# Mutations at the interface of a nanobody and a DUF306 protein

The target was a DUF306 domain-containing protein from Chitinophaga.

Target sequence: MKRMFVMGCLLAAVSTWTACSHSKSATGATSNATSENPSLLYDKDWRLVSMQGELVDTAGMHRIPAIRFGKSDHRVSGNGGCNGMGGTFTVTGDKLHFSPLISTKMACPNLDVENKYFKLLDQATRFEVSEGRLELFNDSGSILLFANP

Starting nanobody, numbered sequentially along the chain: QVQLVESGGGVVQPGRSLRLSCAASGSIDSISVIGWYRQAPGKQRELVASINIGDGSTNYADSVKGRFTISRDNSKNTMYLQMNSLKPEDTAVYYCYAANFPEDDDFPGDFDIYWGQGTQVTVSS

A model of the two together, with the target as the first chain:
Amino acid sequence: MKRMFVMGCLLAAVSTWTACSHSKSATGATSNATSENPSLLYDKDWRLVSMQGELVDTAGMHRIPAIRFGKSDHRVSGNGGCNGMGGTFTVTGDKLHFSPLISTKMACPNLDVENKYFKLLDQATRFEVSEGRLELFNDSGSILLFANP
Amino acid sequence: QVQLVESGGGVVQPGRSLRLSCAASGSIDSISVIGWYRQAPGKQRELVASINIGDGSTNYADSVKGRFTISRDNSKNTMYLQMNSLKPEDTAVYYCYAANFPEDDDFPGDFDIYWGQGTQVTVSS
């Protein structure tokens, strides 16, 4: 008859077990944030989107807080909206560790955003990256979300 | 290319004062920020105080505001940290640092960060 009847439901005799198994394996396609694409972390201009789940209001900021990870030299650099910052990093699997991050400390508008951003960066212990998206974590959970258009 | 040498650490009782010095030599003309970090046993290194060379503005960690004062003497290329009203929580190795950051670059790729050797400060009751 129609293809629906051929779905093998009636091959039950032996298929009762196998059919259920097949359904699950068909949905096991790969997808994934950090495991297949760790190289997406490196040499890209990641711009801050949110801190601890709250969108950052960038209106009126001199520049958007941002970070870049140098693959060849293991140097991290960027800015917090006003002040530049830099240091070194190590990556092992999904684990991330920064050296002490040094920055300038000039007075600027929106320094509360920058100060929180730098404080959260210092807490980072793990990352997840996919096309256009970077998320940093501390031991308690997600702390920073970045985009790369 | 830049050398930093700390001095002035020691053992003091709570409520007392110490003054740390950091002498700088070498290629210091390009330095944009100087300051102090400290590291207590088993903890990460944390900022204590800094001076922006361009505008002379200072910054302090909340835990030291009102008690510590950072200053410098350009004629001697020396930076100071005056530490008053010391508490046991101030016990740490204190490191001076200097960094060269291009201010106009969103992603300064060619920065340098220099550290001193550290000087121990112990505040014991």
């Amino acid at each position: 008859m129609k293809r629906m009847f051929v779905m093998g439901c009636l091959l039950a005799a032996v298929s009762t077990w196998t059919a259920c198994s097949h359904s699950k394996s068909a949905t096991g396609a790969t997808s994934n944030a950090t495991s297949e694409n760790p190289s997406l972390l490196y040499d890209k201009d990641w711009r801050l989107v949110s801190m601890q789940g709250e969108l950052v209001d960038t209106a009126g900021m001199h520049r958007i807080p941002a970070i870049r990870f140098g693959k060849s030299d293991h140097r991290v650099s960027g800015n917090g909206g006003c002040n530049g910052m830099g240091g070194t990093f190590t990556v092992t699997g999904d684990k991330l560790h920064f050296s002490p991050l040094i920055s300038t400390k000039m007075a600027c508008p929106n320094l509360d955003v920058e100060n929180k951003y730098f404080k959260l960066l210092d807490q980072a212990t793990r990352f997840e990256v996919s096309e256009g998206r970077l998320e940093l974590f501390n031991d308690s959970g997600s702390i920073l979300l970045f985009a790369n258009p | 290319q830049v050398q930093l040498v700390e001095s002035g650490g020691g053992v003091v009782q709570p409520g007392r004062s110490l003054r740390l010095s950091c002498a700088a030599s070498g290629s210091i003309d390009s330095i944009s920020v100087i300051g102090w970090y400290r590291q207590a046993p088993g903890k990460q290194r944390e900022l204590v105080a800094s001076i922006n060379i361009g505008d002379g503005s200072t910054n302090y960690a909340d835990s030291v505001k009102g008690r510590f004062t950072i200053s410098r003497d350009n004629s001697k290329n020396t930076m100071y940290l005056q530490m008053n009203s010391l508490k046991p929580e101030d016990t740490a190795v204190y490191y001076c640092y200097a960094a060269n950051f291009p201010e106009d670059d969103d992603f300064p790729g060619d920065f340098d960060i220099y550290w001193g050797q550290g000087t121990q400060v112990t505040v014991s009751s």

All structures here were predicted, and every binding outcome was computed from them rather than measured.

## S32R/D106F

S32R/D106F scored far below the starting nanobody, which remained the working design. D106, in the binder's CDR3, had formed a salt bridge with target R63, while S32 in CDR1 only grazed target T104. Phenylalanine removed the charge needed for that bridge, but the mutant could not be placed reliably, and the bulky new arginine may also have contributed.

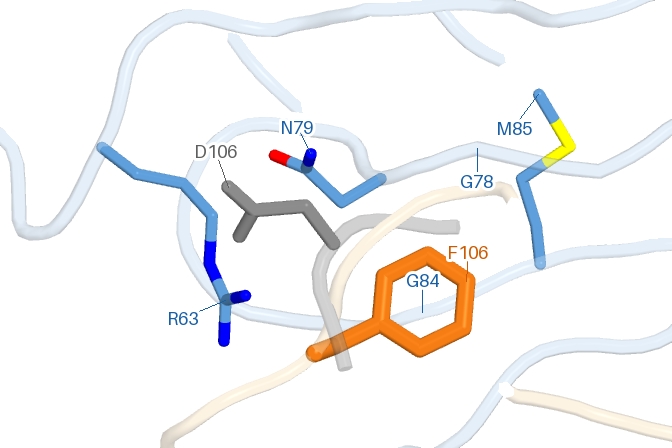
D106F near target R63, N79 and M85, with the old side chain in gray, the new one in orange and target residues in blue. Only one of the repeated predictions is pictured each time, with dashes for its possible hydrogen bonds; only those that persist from model to model count as bonds in the text.

## N52I/I113D

N52I/I113D was predicted to diminish binding sharply. N52, in CDR2, had hydrogen-bonded to the backbone of target K105, and I113, in CDR3, had rested against target I102. No dependable pose emerged, but either mutation could have been costly: an isoleucine side chain cannot hydrogen-bond, and aspartate is a poor partner for a hydrocarbon surface.

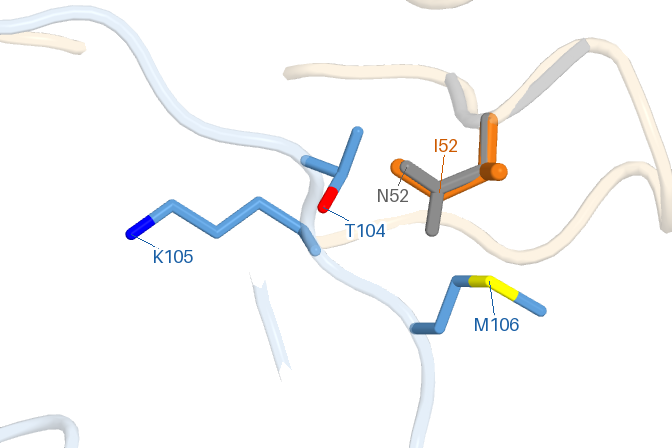
N52I beside target T104, K105 and M106, with the mutant laid onto the earlier pose.

## D106Y/D110S

The D106Y/D110S mutant was expected to be a weaker binder. It removed two CDR3 carboxylates, one paired with target R63 and the other just reaching target R75. Its placement was uncertain, so reduced attraction to these arginines was only a plausible explanation.

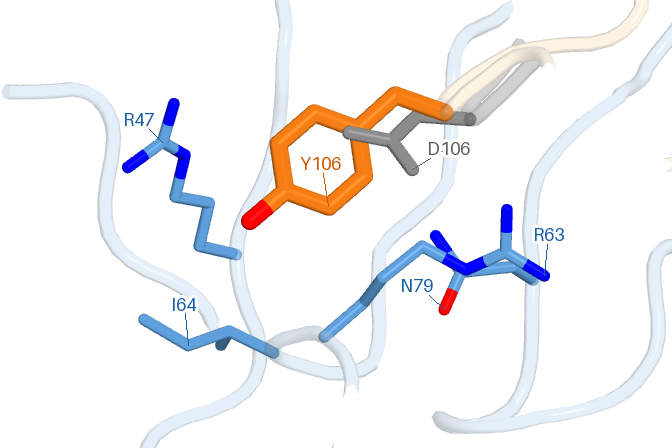
D106Y with target R47, R63, I64 and N79.

## D106E/F107Y/D110W

With D106E/F107Y/D110W in CDR3, the modelled interface deteriorated greatly. Binder F107 had lain across target D45, A66, I67 and R68. Glutamate kept the charge at 106 but lengthened its reach, tyrosine added a hydroxyl to a packed ring, and tryptophan replaced an acid near target R75. Without a trustworthy pose, none could be singled out.

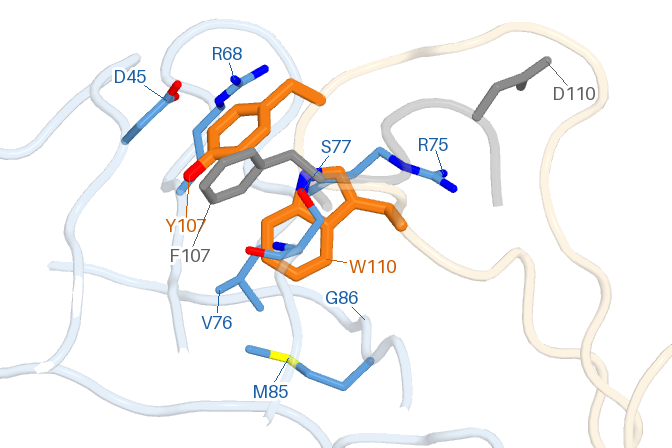
F107Y and D110W laid onto the earlier pose, near target D45, R68, R75 and S77.

## S57N/P108A

S57N/P108A was predicted to boost binding and became the working design. In CDR2, S57 had scarcely reached target K105, whereas the longer asparagine hydrogen-bonded to its backbone. In CDR3, alanine gave up most of proline's packing against target S77 and G78.

Two further hydrogen bonds appeared, from binder D55 to the backbone of target A107 and from the backbone of binder F107 to target S77. Removing the proline ring may have let the loop settle differently, although the two mutations were not tested apart.

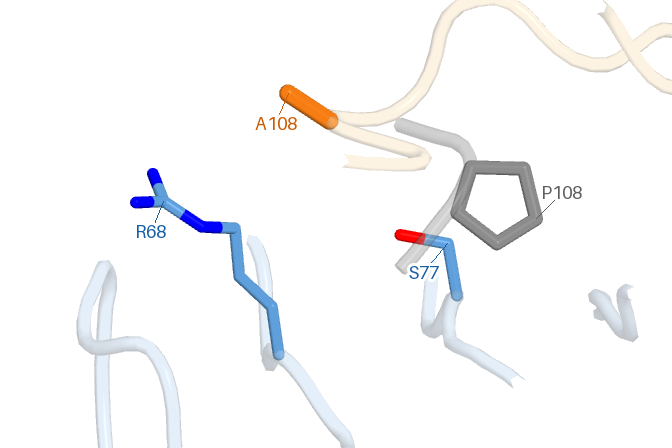
P108A beside target R68 and S77, with the old binder laid onto the new pose.

## N57P/A108V

N57P/A108V scored far below the new working design. Proline, lacking a side-chain amide, lost the bond to target K105. Other contacts went too: binder V33 with target T104, binder N52 with target M106, and binder D55 with target A107. The new valine packed against target R68, and binder I113 reached target G86, but these gains apparently could not offset the loosened hold on the target loop.

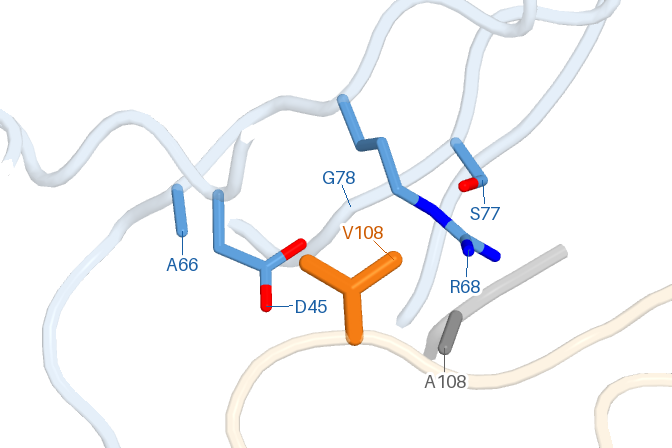
A108V near target A66, R68 and S77, with the old binder laid onto the new pose.

## N52S/F111K/D112E

The modelled interface deteriorated with N52S/F111K/D112E. F111, in CDR3, had covered target R75, S77, G86 and G87, and its backbone had bonded to that arginine. Lysine kept none of these contacts, perhaps because a flexible cation suited neither the flat glycine patch nor the nearby positive charge. Binder S52 retained the bond to target K105 but packed less, and binder E112 found no lasting partner.

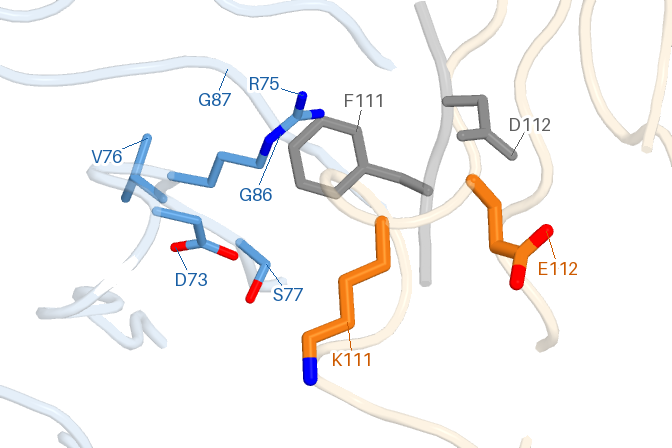
F111K and D112E with target R75, S77, G86 and G87.

## F107L/F111Y

F107L/F111Y was expected to give a weaker binder. Yet binder L107 packed against target D45, A66, I67 and R68, and binder Y111 kept most of the old ring's contacts while adding hydrogen bonds to the backbones of target V76 and G87. The contacts did not explain the decline, though stripping water from a hydroxyl can cost more than its new bonds repay.

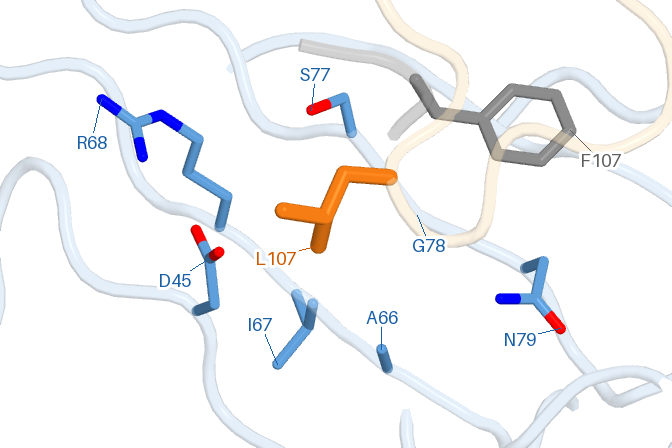
F107L among target D45, A66, I67, R68 and S77.

## D55V/F111W

D55V/F111W scored below the working design. Valine in CDR2 lost aspartate's hydrogen bond to the backbone of target A107, and binder N52 ceased to pack against target M106. Tryptophan preserved the contacts of binder F111 and added a bond to the backbone of target V76. The visible losses thus lay in CDR2, although a cost from the larger ring could not be excluded.

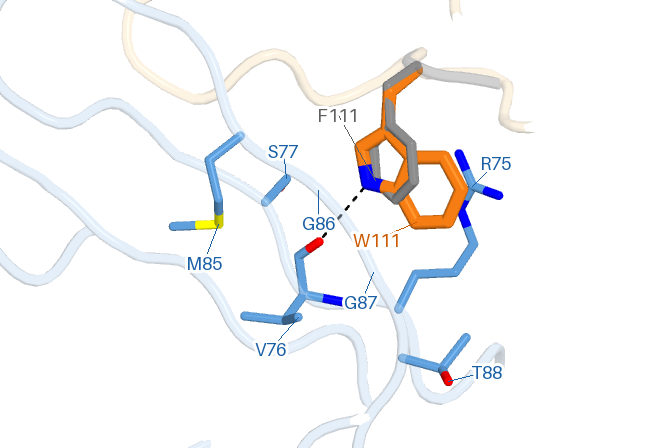
F111W with target R75, V76, S77, G86 and G87.

## F101I/D104V

F101I/D104V was predicted to diminish binding greatly. F101, in CDR3, had spanned two target segments, G84 to G86 and I102 to T104, while binder D104 only brushed target R63. The mutant had no reliable binding pose. A branched side chain probably could not replace so broad a ring, though the lost charge may also have mattered.

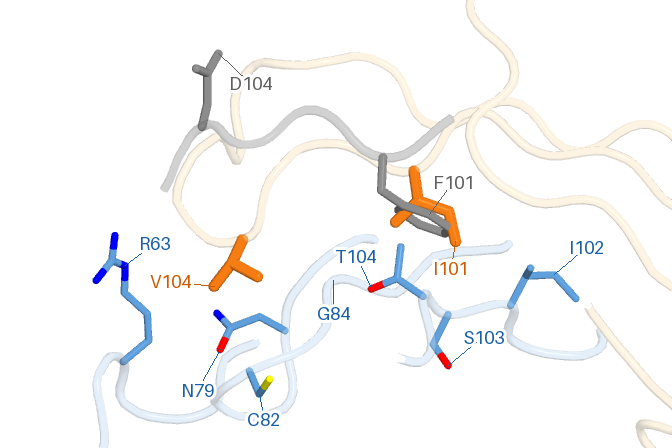
F101I and D104V with target R63, G84, I102, S103 and T104.

## N52D/N100S

The modelled interface improved with N52D/N100S, and both mutations were carried forward. Binder D52 kept asparagine's packing and hydrogen-bonded to the backbones of both target K105 and M106, where only the first had been bonded. A carboxylate is well suited to accepting bonds from neighboring backbone amides. CDR3 position 100 made no persistent contact before or after, but might have influenced the loop's shape.

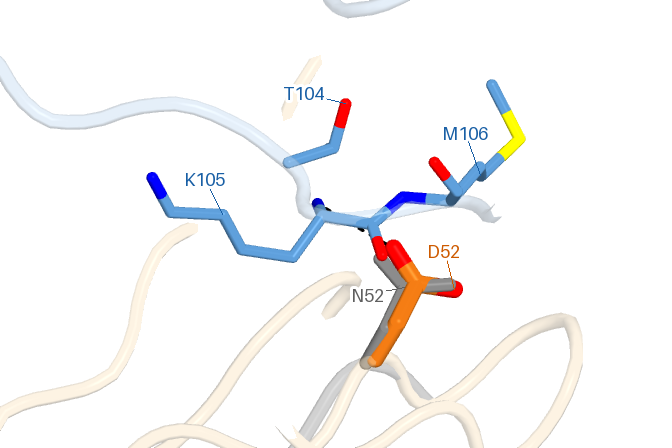
N52D beside target T104, K105 and M106.

## D52S/G54A/P102Y

D52S/G54A/P102Y scored about level with the working design and was not adopted. In CDR2, S52 kept both backbone bonds and A54 lightly touched target M106; in CDR3, Y102 had no regular partner. Target R63 gained a salt bridge with binder E103 and a bond to the backbone of binder F107. Losses may have balanced these gains, as binder R45 left target P100 and binder D106 lost its backbone bonds to target N79.

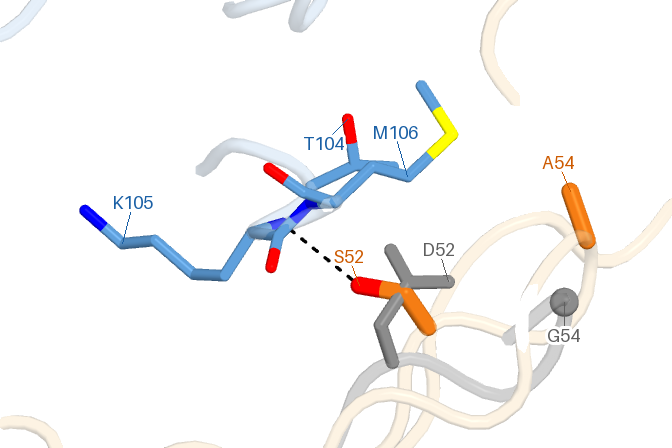
D52S and G54A beside target T104, K105 and M106.

## D52S/P102Y/I113V

The D52S/P102Y/I113V mutant was expected to be a stronger binder and became the working design. The smaller V113 still packed against target I102, binder S52 bonded only to the backbone of target K105, and binder Y102 grazed target R63. Binder E103 now hydrogen-bonded to target H62 and lay against target R63, which also bonded to the backbone of binder F107. The contacts of binder R45 with target P100 and binder D106 with target N79 were again lost.

This mutant differed from the preceding one only in keeping G54 and carrying V113, so either or both could account for its advantage.

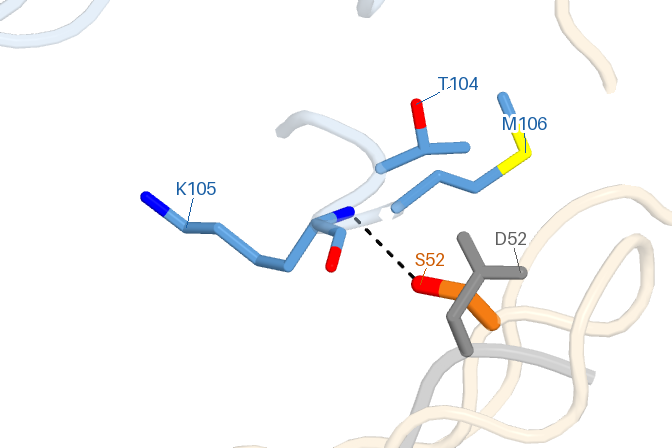
D52S with target T104, K105 and M106.

## N59S/F107W/G109A

N59S/F107W/G109A was predicted to diminish binding. S59 in CDR2 still touched target K105, and A109 in CDR3 kept the backbone bond to target S77. Binder W107 extended its packing from target R47 to D45 and R63, but lost its backbone bond to the latter. Binder E103 also lost its hold on target H62 and R63, and binder A108 its bond to target D45, suggesting that added bulk had shifted CDR3.

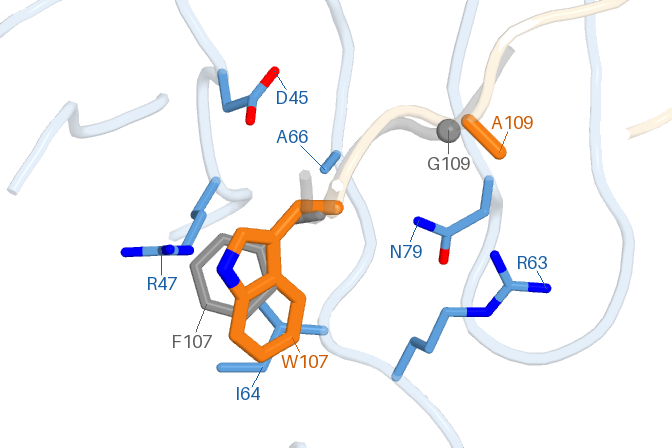
F107W and G109A near target D45, R47, R63 and N79.

## D106E/A108T/D110T

The modelled interface deteriorated severely with D106E/A108T/D110T. In the working design, binder D106 formed a salt bridge with target R68 despite lying near the like-charged target D45, and binder D110 paired with target R75. Between them, binder A108 nestled against target A66, I67 and R68. The mutant's pose was unresolved, but a longer acid, a branched residue in a close fit and a missing charge were all possible causes.

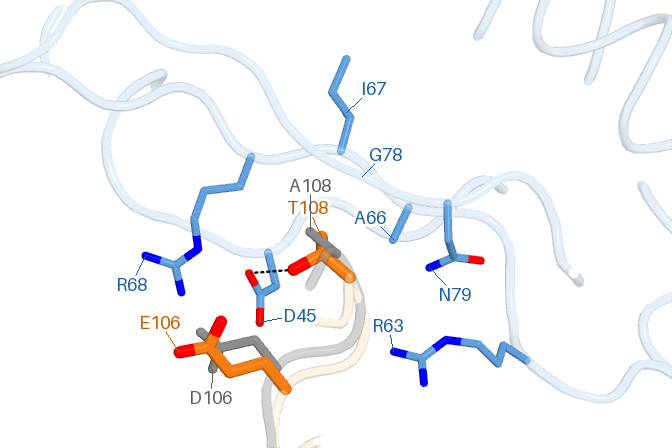
A108T and D106E with target D45, A66, I67 and R68.

## E103D/F107L

E103D/F107L left predicted binding essentially unchanged, and the working design was retained. The shorter binder D103 lost the bond to target H62 and hardly reached target R63. Binder L107 packed against target D45 and R47, keeping its backbone bond to target N79 but not to R63. Neither the longer acid nor the aromatic ring appeared indispensable here.

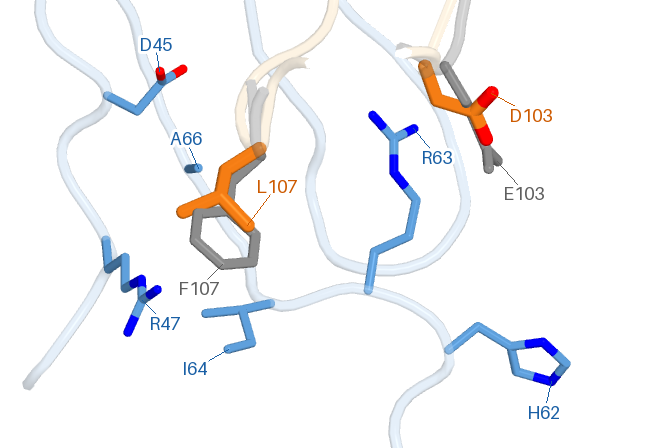
F107L and E103D near target D45, R47, H62 and R63.

## The resulting design

The best design came from the D52S/P102Y/I113V mutant. It carried N52S/S57N/N100S/P102Y/P108A/I113V relative to the starting nanobody, scored far above it and had a confidently predicted interface.

Final sequence: QVQLVESGGGVVQPGRSLRLSCAASGSIDSISVIGWYRQAPGKQRELVASISIGDGNTNYADSVKGRFTISRDNSKNTMYLQMNSLKPEDTAVYYCYAASFYEDDDFAGDFDVYWGQGTQVTVSS

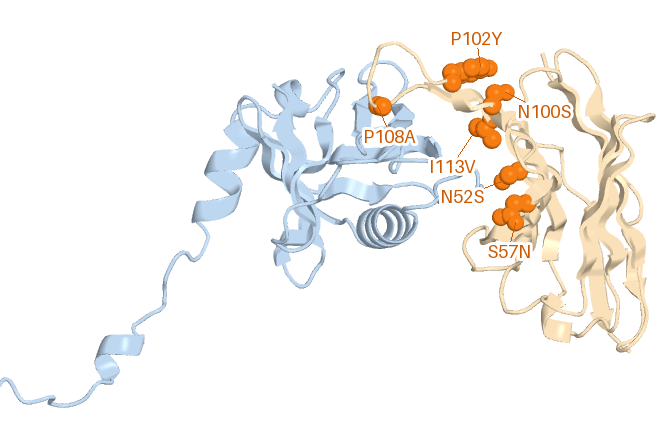
The whole final complex, with the target in pale blue, the binder in pale orange and side chains changed from the start as orange spheres.

## What the predictions favored

The predictions favored phenylalanine at binder positions 101 and 111, lying over the target's glycine-rich strand, and a nonpolar cluster of binder Y37, Y97, V113 and W115 around target I102. The target backbone from K105 to A107 was best met by short hydrogen-bonding side chains in CDR2: serine or aspartate at 52, aspartate at 55 and asparagine at 57. In CDR3, they favored aspartates at 106 and 110 facing target arginines, with small residues at 108 and 109.

Changes to avoid, mostly inferred from combined mutations, were replacing either of those phenylalanines or CDR3 aspartates, making the CDR2 bonding positions nonpolar, putting a charge at 113, and adding bulk at 107 to 109. Even mutants whose tyrosine or tryptophan at 111 made extra hydrogen bonds were predicted to bind more weakly.